# Nanobody designs against a bacterial CENP-V/GFA domain-containing protein

Target sequence: MVASISGSIQGDECIESYFFCQHCGVYTVEVYWDMFSGDEKASVHGPVSKAEGDAQVELIGQCSRPWDKKCRCPAHLSYFGESLD

Starting nanobody, numbered sequentially along the chain: QVQLVESGGGLVQAGGSLRLSCTASGRTRIVNVMAWFRQAPGKERDRVSAIQLGSGSTWYHDSVKGRFTISRDNAKNTVYLQMNSLKPEDTAVYYCAAHRAFALDPDDEYDYWGQGTQVTVSS

In silico complex, binder last:
Amino acid sequence: MVASISGSIQGDECIESYFFCQHCGVYTVEVYWDMFSGDEKASVHGPVSKAEGDAQVELIGQCSRPWDKKCRCPAHLSYFGESLD
Amino acid sequence: QVQLVESGGGLVQAGGSLRLSCTASGRTRIVNVMAWFRQAPGKERDRVSAIQLGSGSTWYHDSVKGRFTISRDNAKNTVYLQMNSLKPEDTAVYYCAAHRAFALDPDDEYDYWGQGTQVTVSS
């Protein structure tokens, strides 16, 4: 895992974790939702290009508390946008 | 469960314009990226454009940059694809797709798909 960020979205927690495949040259993203309704969902997304993934990893790296779903630092706001609680 | 409904397809002359719409319904709070794909007869499906609904960040395939614009209206759960300067090679079935991740990704990793709308560009 290269980077991970957690955000609160309308009371649900979303965790997105970036994994880089060195021999493939691309990222995959594990997406986990912990929903108020009790529905927990995990999924894997990708491939994400190296350029796109590197930009997101760099953005997440600007946050000192990426694991904190309640963080509203500039990186969290840039990553989740107006969806962030 | 999420449903996607496309509209706005049709027949247009080369150089013309069309605007496609895609409206999401159902459990839309878990829809965070919406995209347009297209598939011409005998070809693989290609991603045309995508938008992250929270941030407004966009992605475009090189073949459509400067001609196509993706936009969103979050109040209506709708994205649009404005297609200008259309060429015969833009002829395809256009599909709306969506996924719950916030990361923009290039290909067939979308959870939800519409039924498609035909765009035909005549010379």
């Amino acid at each position: 895992m290269v980077a991970s960020i957690s955000g609160s979205i309308q009371g649900d927690e979303c965790i997105e974790s970036y994994f880089f495949c060195q021999h493939c040259g691309v990222y995959t993203v594990e997406v986990y939702w912990d929903m108020f309704s009790g529905d927990e969902k995990a999924s894997v997304h990708g491939p994400v290009s190296k350029a796109e993934g590197d930009a997101q990893v760099e953005l997440i790296g600007q946050c000192s508390r990426p694991w904190d779903k309640k963080c509203r630092c500039p990186a969290h706001l840039s990553y989740f946008g107006e969806s962030l609680d | 469960q999420v449903q996607l409904v496309e509209s706005g397809g049709g027949l247009v002359q080369a150089g013309g314009s069309l605007r496609l719409s895609c409206t999401a319904s159902g459990r839309t709070r878990i829809v965070n990226v919406m995209a347009w794909f297209r598939q011409a007869p005998g070809k693989e499906r290609d991603r045309v454009s995508a938008i992250q609904l929270g941030s407004g960040s966009t992605w475009y395939h090189d073949s459509v940059k400067g001609r196509f614009t993706i936009s969103r209206d979050n109040a209506k759960n709708t994205v649009y694809l404005q297609m200008n300067s259309l060429k015969p090679e833009d002829t395809a079935v256009y599909y709306c797709a969506a996924h719950r991740a916030f990361a923009l990704d290039p290909d067939d990793e979308y959870d939800y798909w519409g039924q498609g709308t035909q765009v035909t560009v005549s010379s």

All structures here are computed, and every verdict on binding is a prediction rather than a measurement.

## Design 1

Gly54 in the binder's CDR2 makes a backbone-to-backbone hydrogen bond with target Glu82. What does Gly54→Ala do to the starting nanobody, the first parent?

Result: A predicted loss, with no reliable binding pose. The bond may need a backbone shape or a close approach that glycine allows more easily.

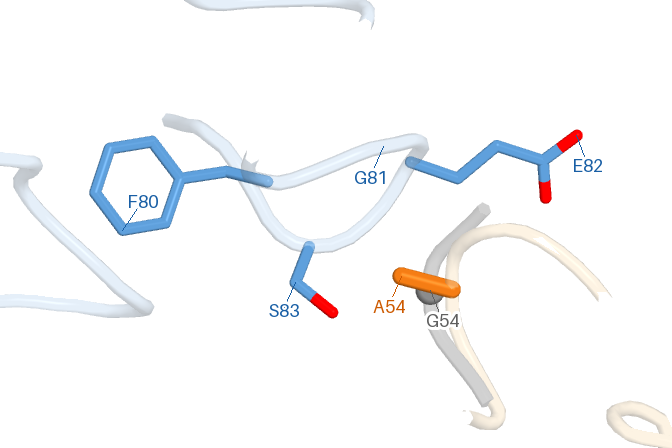
Gly54→Ala near target Phe80, Gly81, Glu82 and Ser83, with the old side chain gray, the new one orange and target residues blue. These views use one predicted model apiece and draw its polar contacts as dashes; the discussion ignores those that don't recur across predictions.

## Design 2

In CDR3, binder His99 rests against target His45. How does His99→Asn fare?

Result: The modelled interaction gets weaker, and the pose becomes uncertain. Asparagine is polar like histidine, but probably cannot replace contact between two rings.

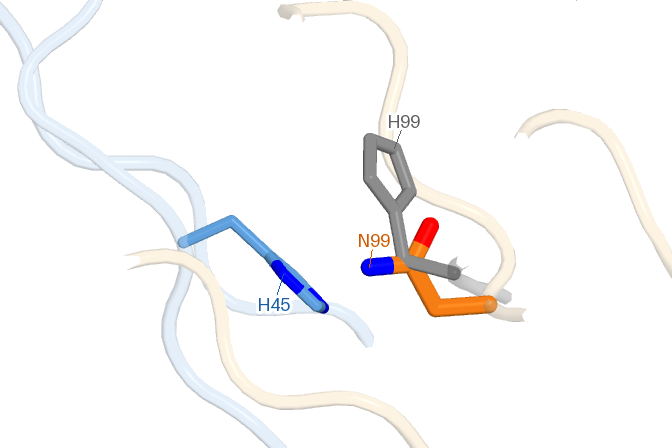
His99→Asn beside target His45.

## Design 3

Binder Gln52, in CDR2, hydrogen-bonds to the backbone of target Tyr79. What follows from Gln52→Ile?

Result: A loss is predicted, and no dependable pose emerges. Isoleucine's side chain cannot hydrogen-bond, which may be the cost.

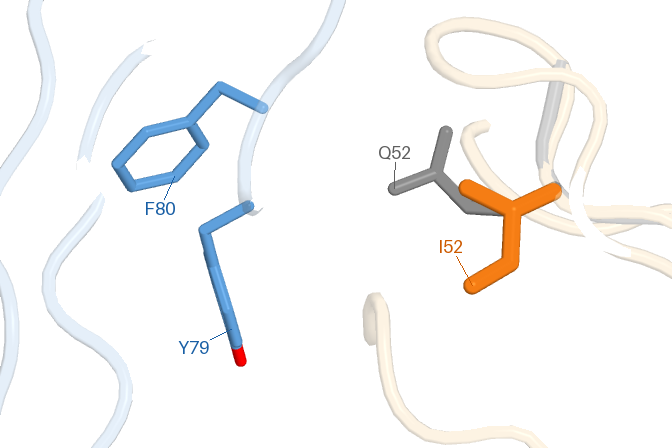
Gln52→Ile overlaid on the parent's pose, near target Tyr79 and Phe80.

## Design 4

In the binder's CDR3, Arg100 lies against target Trp33 and the like-charged Lys41. Its neighbour Phe102 contacts target Ile9, Cys14, Glu16, Trp33, Tyr79, Phe80 and Ser83, with a backbone hydrogen bond to Glu16. What happens with Arg100→Tyr and Phe102→Arg together?

Result: The pair brings a predicted loss and an unsettled pose. A charge in phenylalanine's largely hydrophobic pocket is a plausible cause, but the two effects cannot be separated.

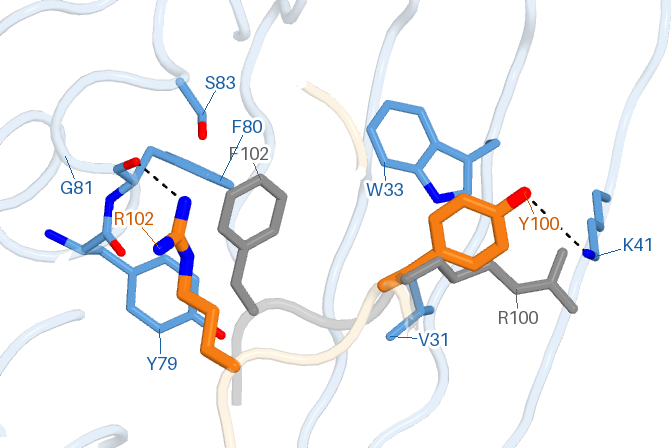
Arg100→Tyr and Phe102→Arg near target Trp33, Lys41, Tyr79 and Phe80.

## Design 5

Binder Ile30 in CDR1 packs against target Met35, while binder Ser55 in CDR2 grazes target Ser78, Phe80 and Gly81. What is the effect of Ile30→Arg with Ser55→Gly?

Result: The modelled interaction weakens, leaving no trustworthy pose. Lost hydrophobic contact or a floppier CDR2 could each be responsible.

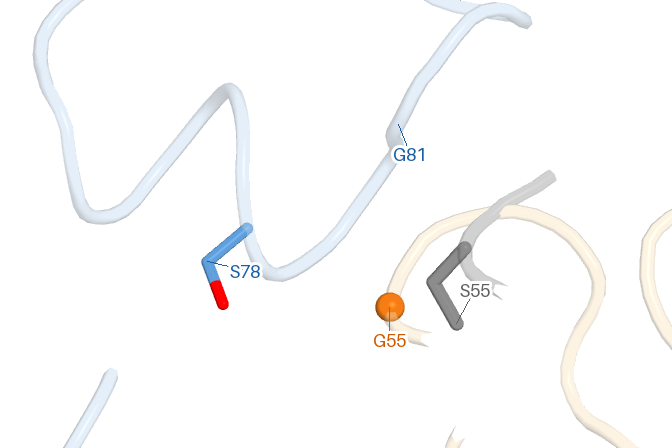
Ser55→Gly near target Ser78 and Gly81.

## Design 6

Binder Arg100 still sits by target Trp33 and Lys41, and binder Pro106, also in CDR3, only brushes target Pro47 and Val48. How do Arg100→Ser and Pro106→Ala compare with the parent?

Result: A large predicted gain makes this the new parent. Ser100 packs against and hydrogen-bonds to target Trp33, and Ala106 meets target His45. Binder Arg29, Asp105 and Asp108 gain contact with target Gln10, Glu52 and His45 respectively, while binder His99 loses target His45 and binder Phe102 loses target Tyr79. Relief of charge repulsion and a loop freer to settle may both contribute; neither substitution can be credited alone.

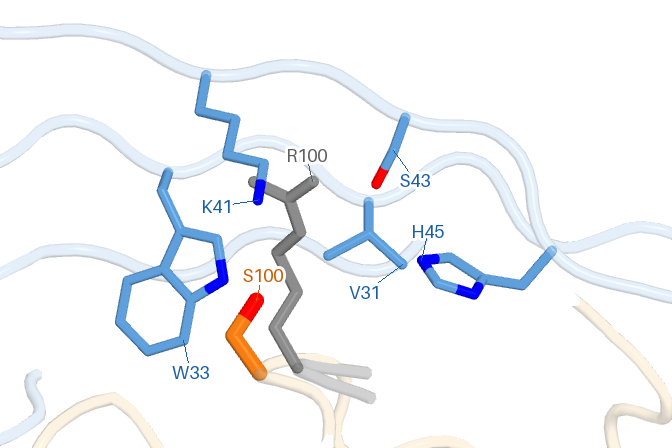
Arg100→Ser near target Trp33, Lys41 and His45.

## Design 7

Binder Ser100 now bonds to target Trp33, and binder Phe102 occupies the pocket including target Ile9, Trp33 and Phe80. What do Ser100→Asp and Phe102→Leu do?

Result: The modelled interaction gets much weaker, with no credible pose. Leucine may underfill the pocket, or aspartate may suit the tryptophan surface poorly.

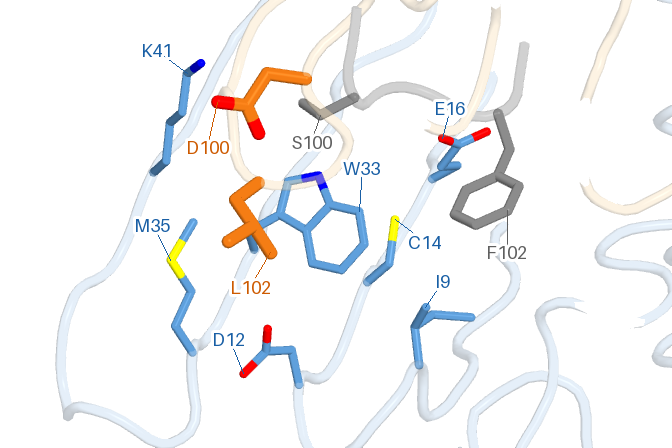
Ser100→Asp and Phe102→Leu overlaid on the parent's pose, near target Ile9, Glu16, Trp33 and Lys41.

## Design 8

Binder Gln52 retains its hydrogen bond to the backbone of target Tyr79. How does Gln52→Arg perform?

Result: A predicted loss. Arg52 hydrogen-bonds to target Gln56 and lies against Tyr79, which binder Phe102 also touches again, but the backbone bond is gone. As with isoleucine, that particular bond seems hard to replace.

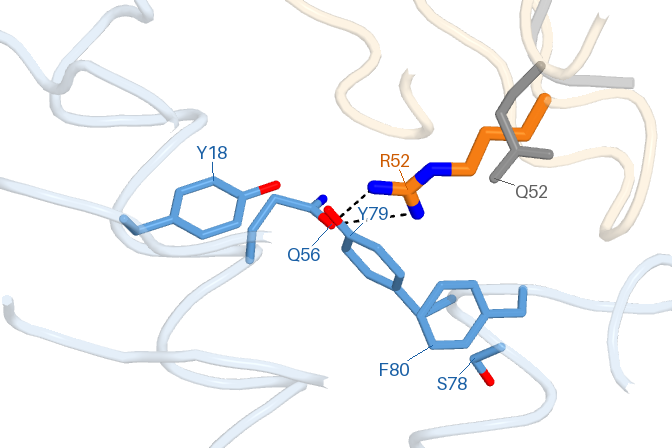
Gln52→Arg near target Gln56 and Tyr79.

## Design 9

Binder Ser100 both packs against and bonds to target Trp33. What comes of Ser100→Tyr?

Result: The modelled interaction is weaker. Tyr100 spreads over target Val31, Trp33 and Lys41 and hydrogen-bonds to Ser43, but gives up the bond to Trp33. Despite the broader contact, a small polar residue appears to fit better.

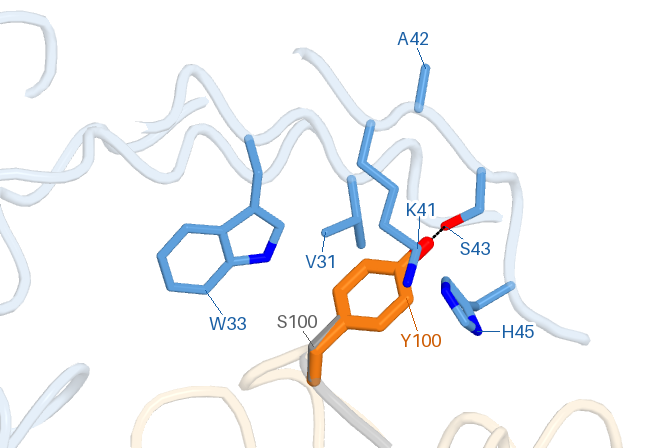
Ser100→Tyr among target Val31, Trp33, Lys41 and Ser43.

## Design 10

Binder Ala101, in CDR3, nestles against target Val31 and His45. What does Ala101→Asp change?

Result: The predicted loss is large, and the binder has no reliable pose. Burying a carboxylate in this snug spot, near target Glu16, is probably costly.

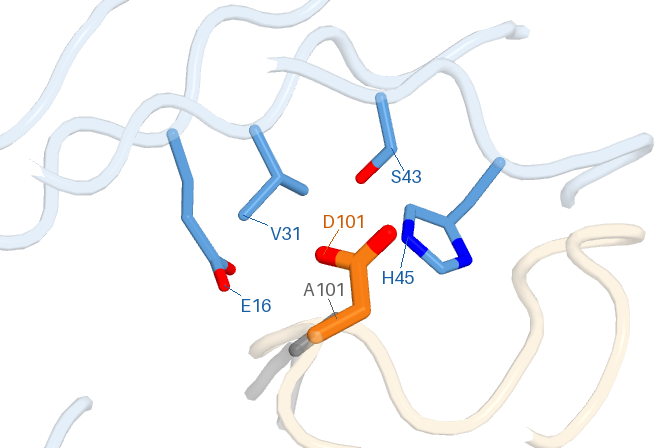
Ala101→Asp overlaid on the parent's pose, near target Glu16, Val31 and His45.

## Design 11

Binder Ser55 lightly touches the target from Ser78 through Gly81. What is the outcome of Ser55→Gln?

Result: A large loss is predicted, and the pose is in doubt. Serine's slight contacts do not explain this, though a longer side chain might disturb the neighbouring backbone bond from binder Gly54.

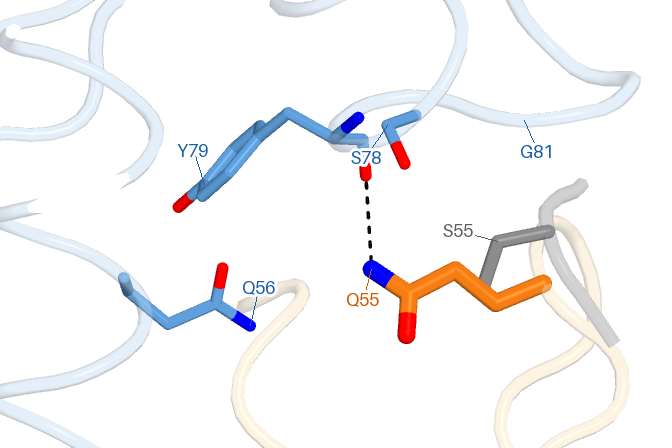
Ser55→Gln near target Gln56, Ser78, Tyr79 and Gly81.

## Design 12

Binder Ala103, in CDR3, touches target Val29 and bonds through its backbone to target Glu16. How does Ala103→Val fare?

Result: The modelled interaction gets stronger, and this design becomes the parent. Val103 keeps both contacts and also reaches target His45. Its extra methyl groups likely fill spare room.

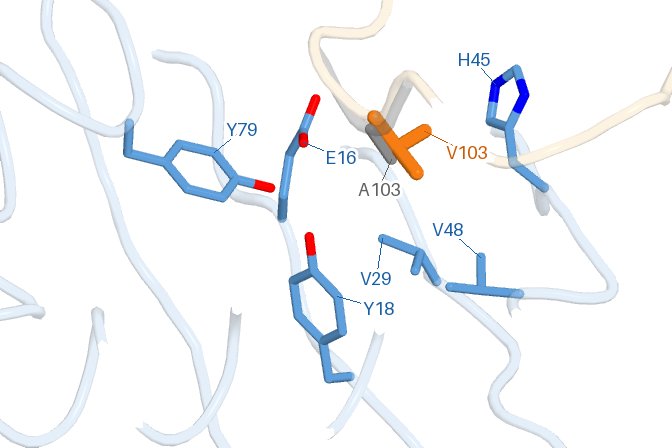
Ala103→Val near target Glu16, Val29 and His45.

## Design 13

Binder Asp111, late in CDR3, makes only marginal contact with target Lys41. What does Asp111→Asn do?

Result: Predicted binding is essentially unchanged, so the parent stays. Asn111 has no lasting target contact, suggesting that the charge here contributes little.

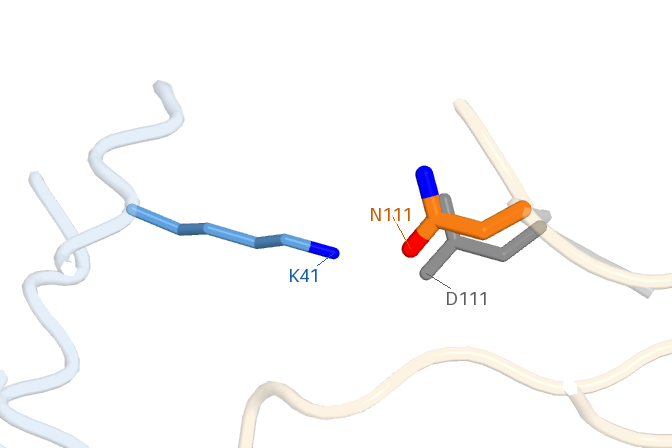
Asp111→Asn near target Lys41.

## Design 14

Binder Asp105, in CDR3, hydrogen-bonds to target Ser49 but lies against the like-charged Glu52. What follows from Asp105→Tyr?

Result: The modelled interaction becomes much stronger, and Tyr105 is carried into the new parent. It packs against Glu52 and Gln56 on a target helix, while binder Arg29 gains a hydrogen bond to target Gln10. Removing repulsion and adding a broad ring probably outweigh the lost Ser49 bond.

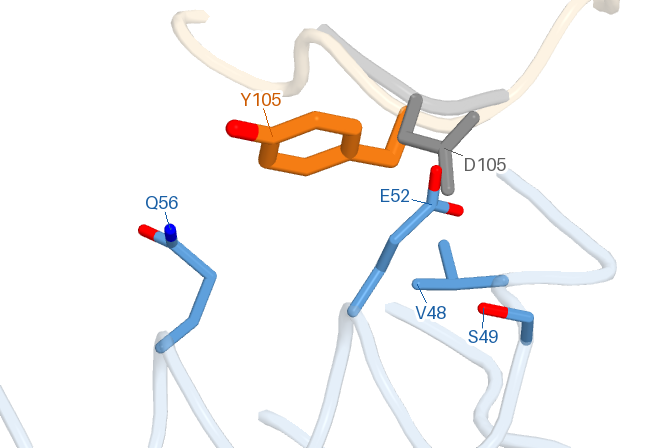
Asp105→Tyr near target Ser49, Glu52 and Gln56.

## Design 15

Binder Tyr105 now covers target Glu52 and Gln56. What happens with Tyr105→Ser?

Result: A large predicted loss. Ser105 merely skims the target from His45 to Val48, and binder Arg29 loses a hydrogen bond to target Gln10. Serine is also uncharged, so tyrosine's advantage seems to depend on reach and packing.

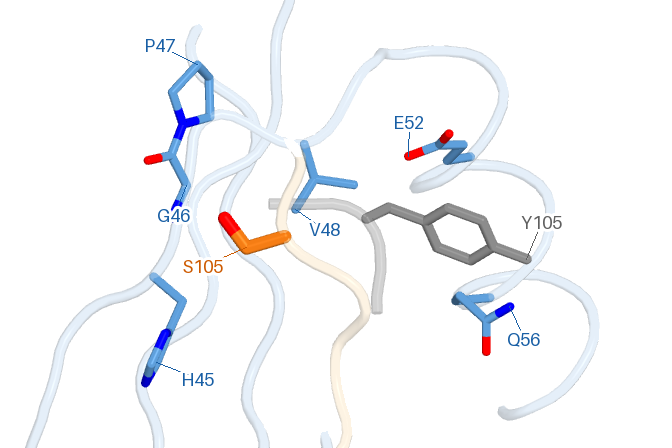
Tyr105→Ser near target His45 to Val48, Glu52 and Gln56.

## Design 16

Binder Asn32, in CDR1, grazes target Trp33 and Ser83, both part of the pocket around binder Phe102. How do Asn32→Lys and Phe102→Leu fare together?

Result: The modelled interaction weakens sharply, and no convincing pose remains. Leu102 also appears in design 7, which hints that the aromatic ring matters, but lysine could be disruptive itself.

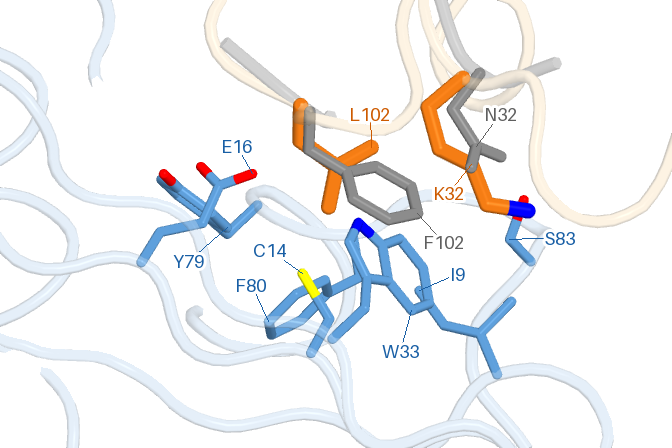
Asn32→Lys and Phe102→Leu near target Ile9, Trp33, Phe80 and Ser83.

## Design 17

Binder Ala106 sits against target His45 and Gly46. What is the effect of Ala106→Phe?

Result: A loss is predicted. Phe106 lies on target Val48 and Ser49 instead, and binder His99, Ala101 and Val103 all lose their packing with target His45. The bulky ring probably shifts CDR3 away from that histidine.

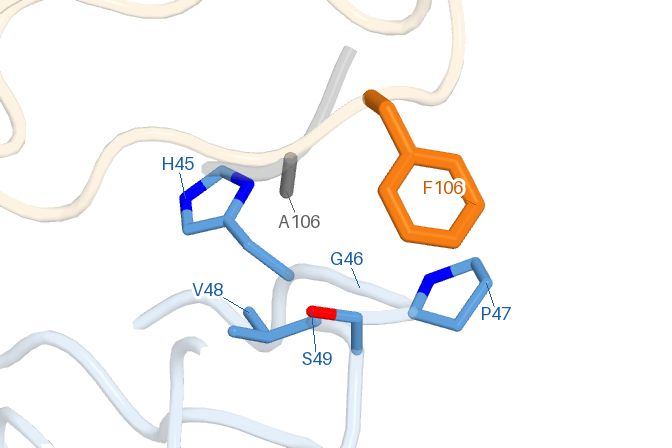
Ala106→Phe along target His45 to Ser49.

## Design 18

Binder Tyr105 contacts target Glu52 and Gln56, and binder Ala106 contacts target His45 and Gly46. What do Tyr105→Asp and Ala106→Val do together?

Result: The predicted loss is large. Asp105 only brushes target Pro47, Val48 and Glu52, and Val106 scarcely reaches Pro47. Binder Asn74 gains a hydrogen bond to target Glu82, but binder Arg29 loses its bonds to target Gln10, and binder His99 leaves target His45. Undoing design 14 likely explains much of this; valine's share is unknown.

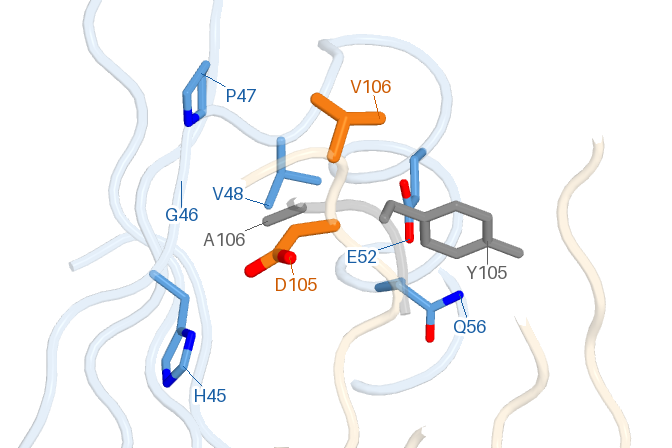
Tyr105→Asp and Ala106→Val near target His45, Pro47, Glu52 and Gln56.

## What this target wants from a binder

Design 14 is the best overall, carrying Arg100→Ser, Ala103→Val, Asp105→Tyr and Pro106→Ala. It shows a large predicted gain over the start and a confidently modelled interface.

Final sequence: QVQLVESGGGLVQAGGSLRLSCTASGRTRIVNVMAWFRQAPGKERDRVSAIQLGSGSTWYHDSVKGRFTISRDNAKNTVYLQMNSLKPEDTAVYYCAAHSAFVLYADDEYDYWGQGTQVTVSS

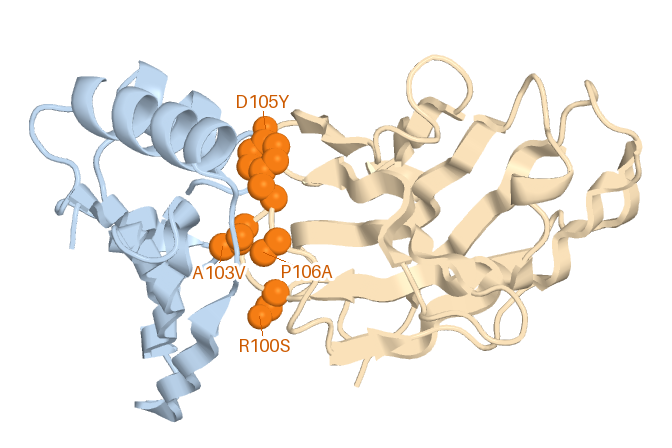
The final complex, with the target pale blue, the binder pale orange and side chains that differ from the start as orange spheres.

The predictions favor a closely fitted CDR3. Binder His99, Ala101, Val103, Ala106, Asp108 and Glu109 gather around target His45, with small side chains preferred at 101 and 106 and a modestly larger hydrophobic one at 103. Binder position 100 does best with a small, neutral polar residue, and 105 with tyrosine against target Glu52 and Gln56. Binder Phe102, in the pocket including target Ile9, Trp33 and Phe80, looks worth keeping, although it is never changed alone.

Outside CDR3, the models favor binder Gln52 and Gly54 for their bonds to the target backbone at Tyr79 and Glu82, with serine at 55. Binder Arg29 and framework Arg72, neither of them varied, form salt bridges with target Asp12 and Glu82 respectively. Binder Asp111 pairs with target Lys41 in the final model, though design 13 suggests that this charge matters little.

The predictions argue against bulk at binder positions 55, 100 and 106, an acid at 101, and like charges facing target Lys41 or Glu52. Added contacts tend not to pay when they displace an existing hydrogen bond at 52 or 100, or loosen the packing around target His45.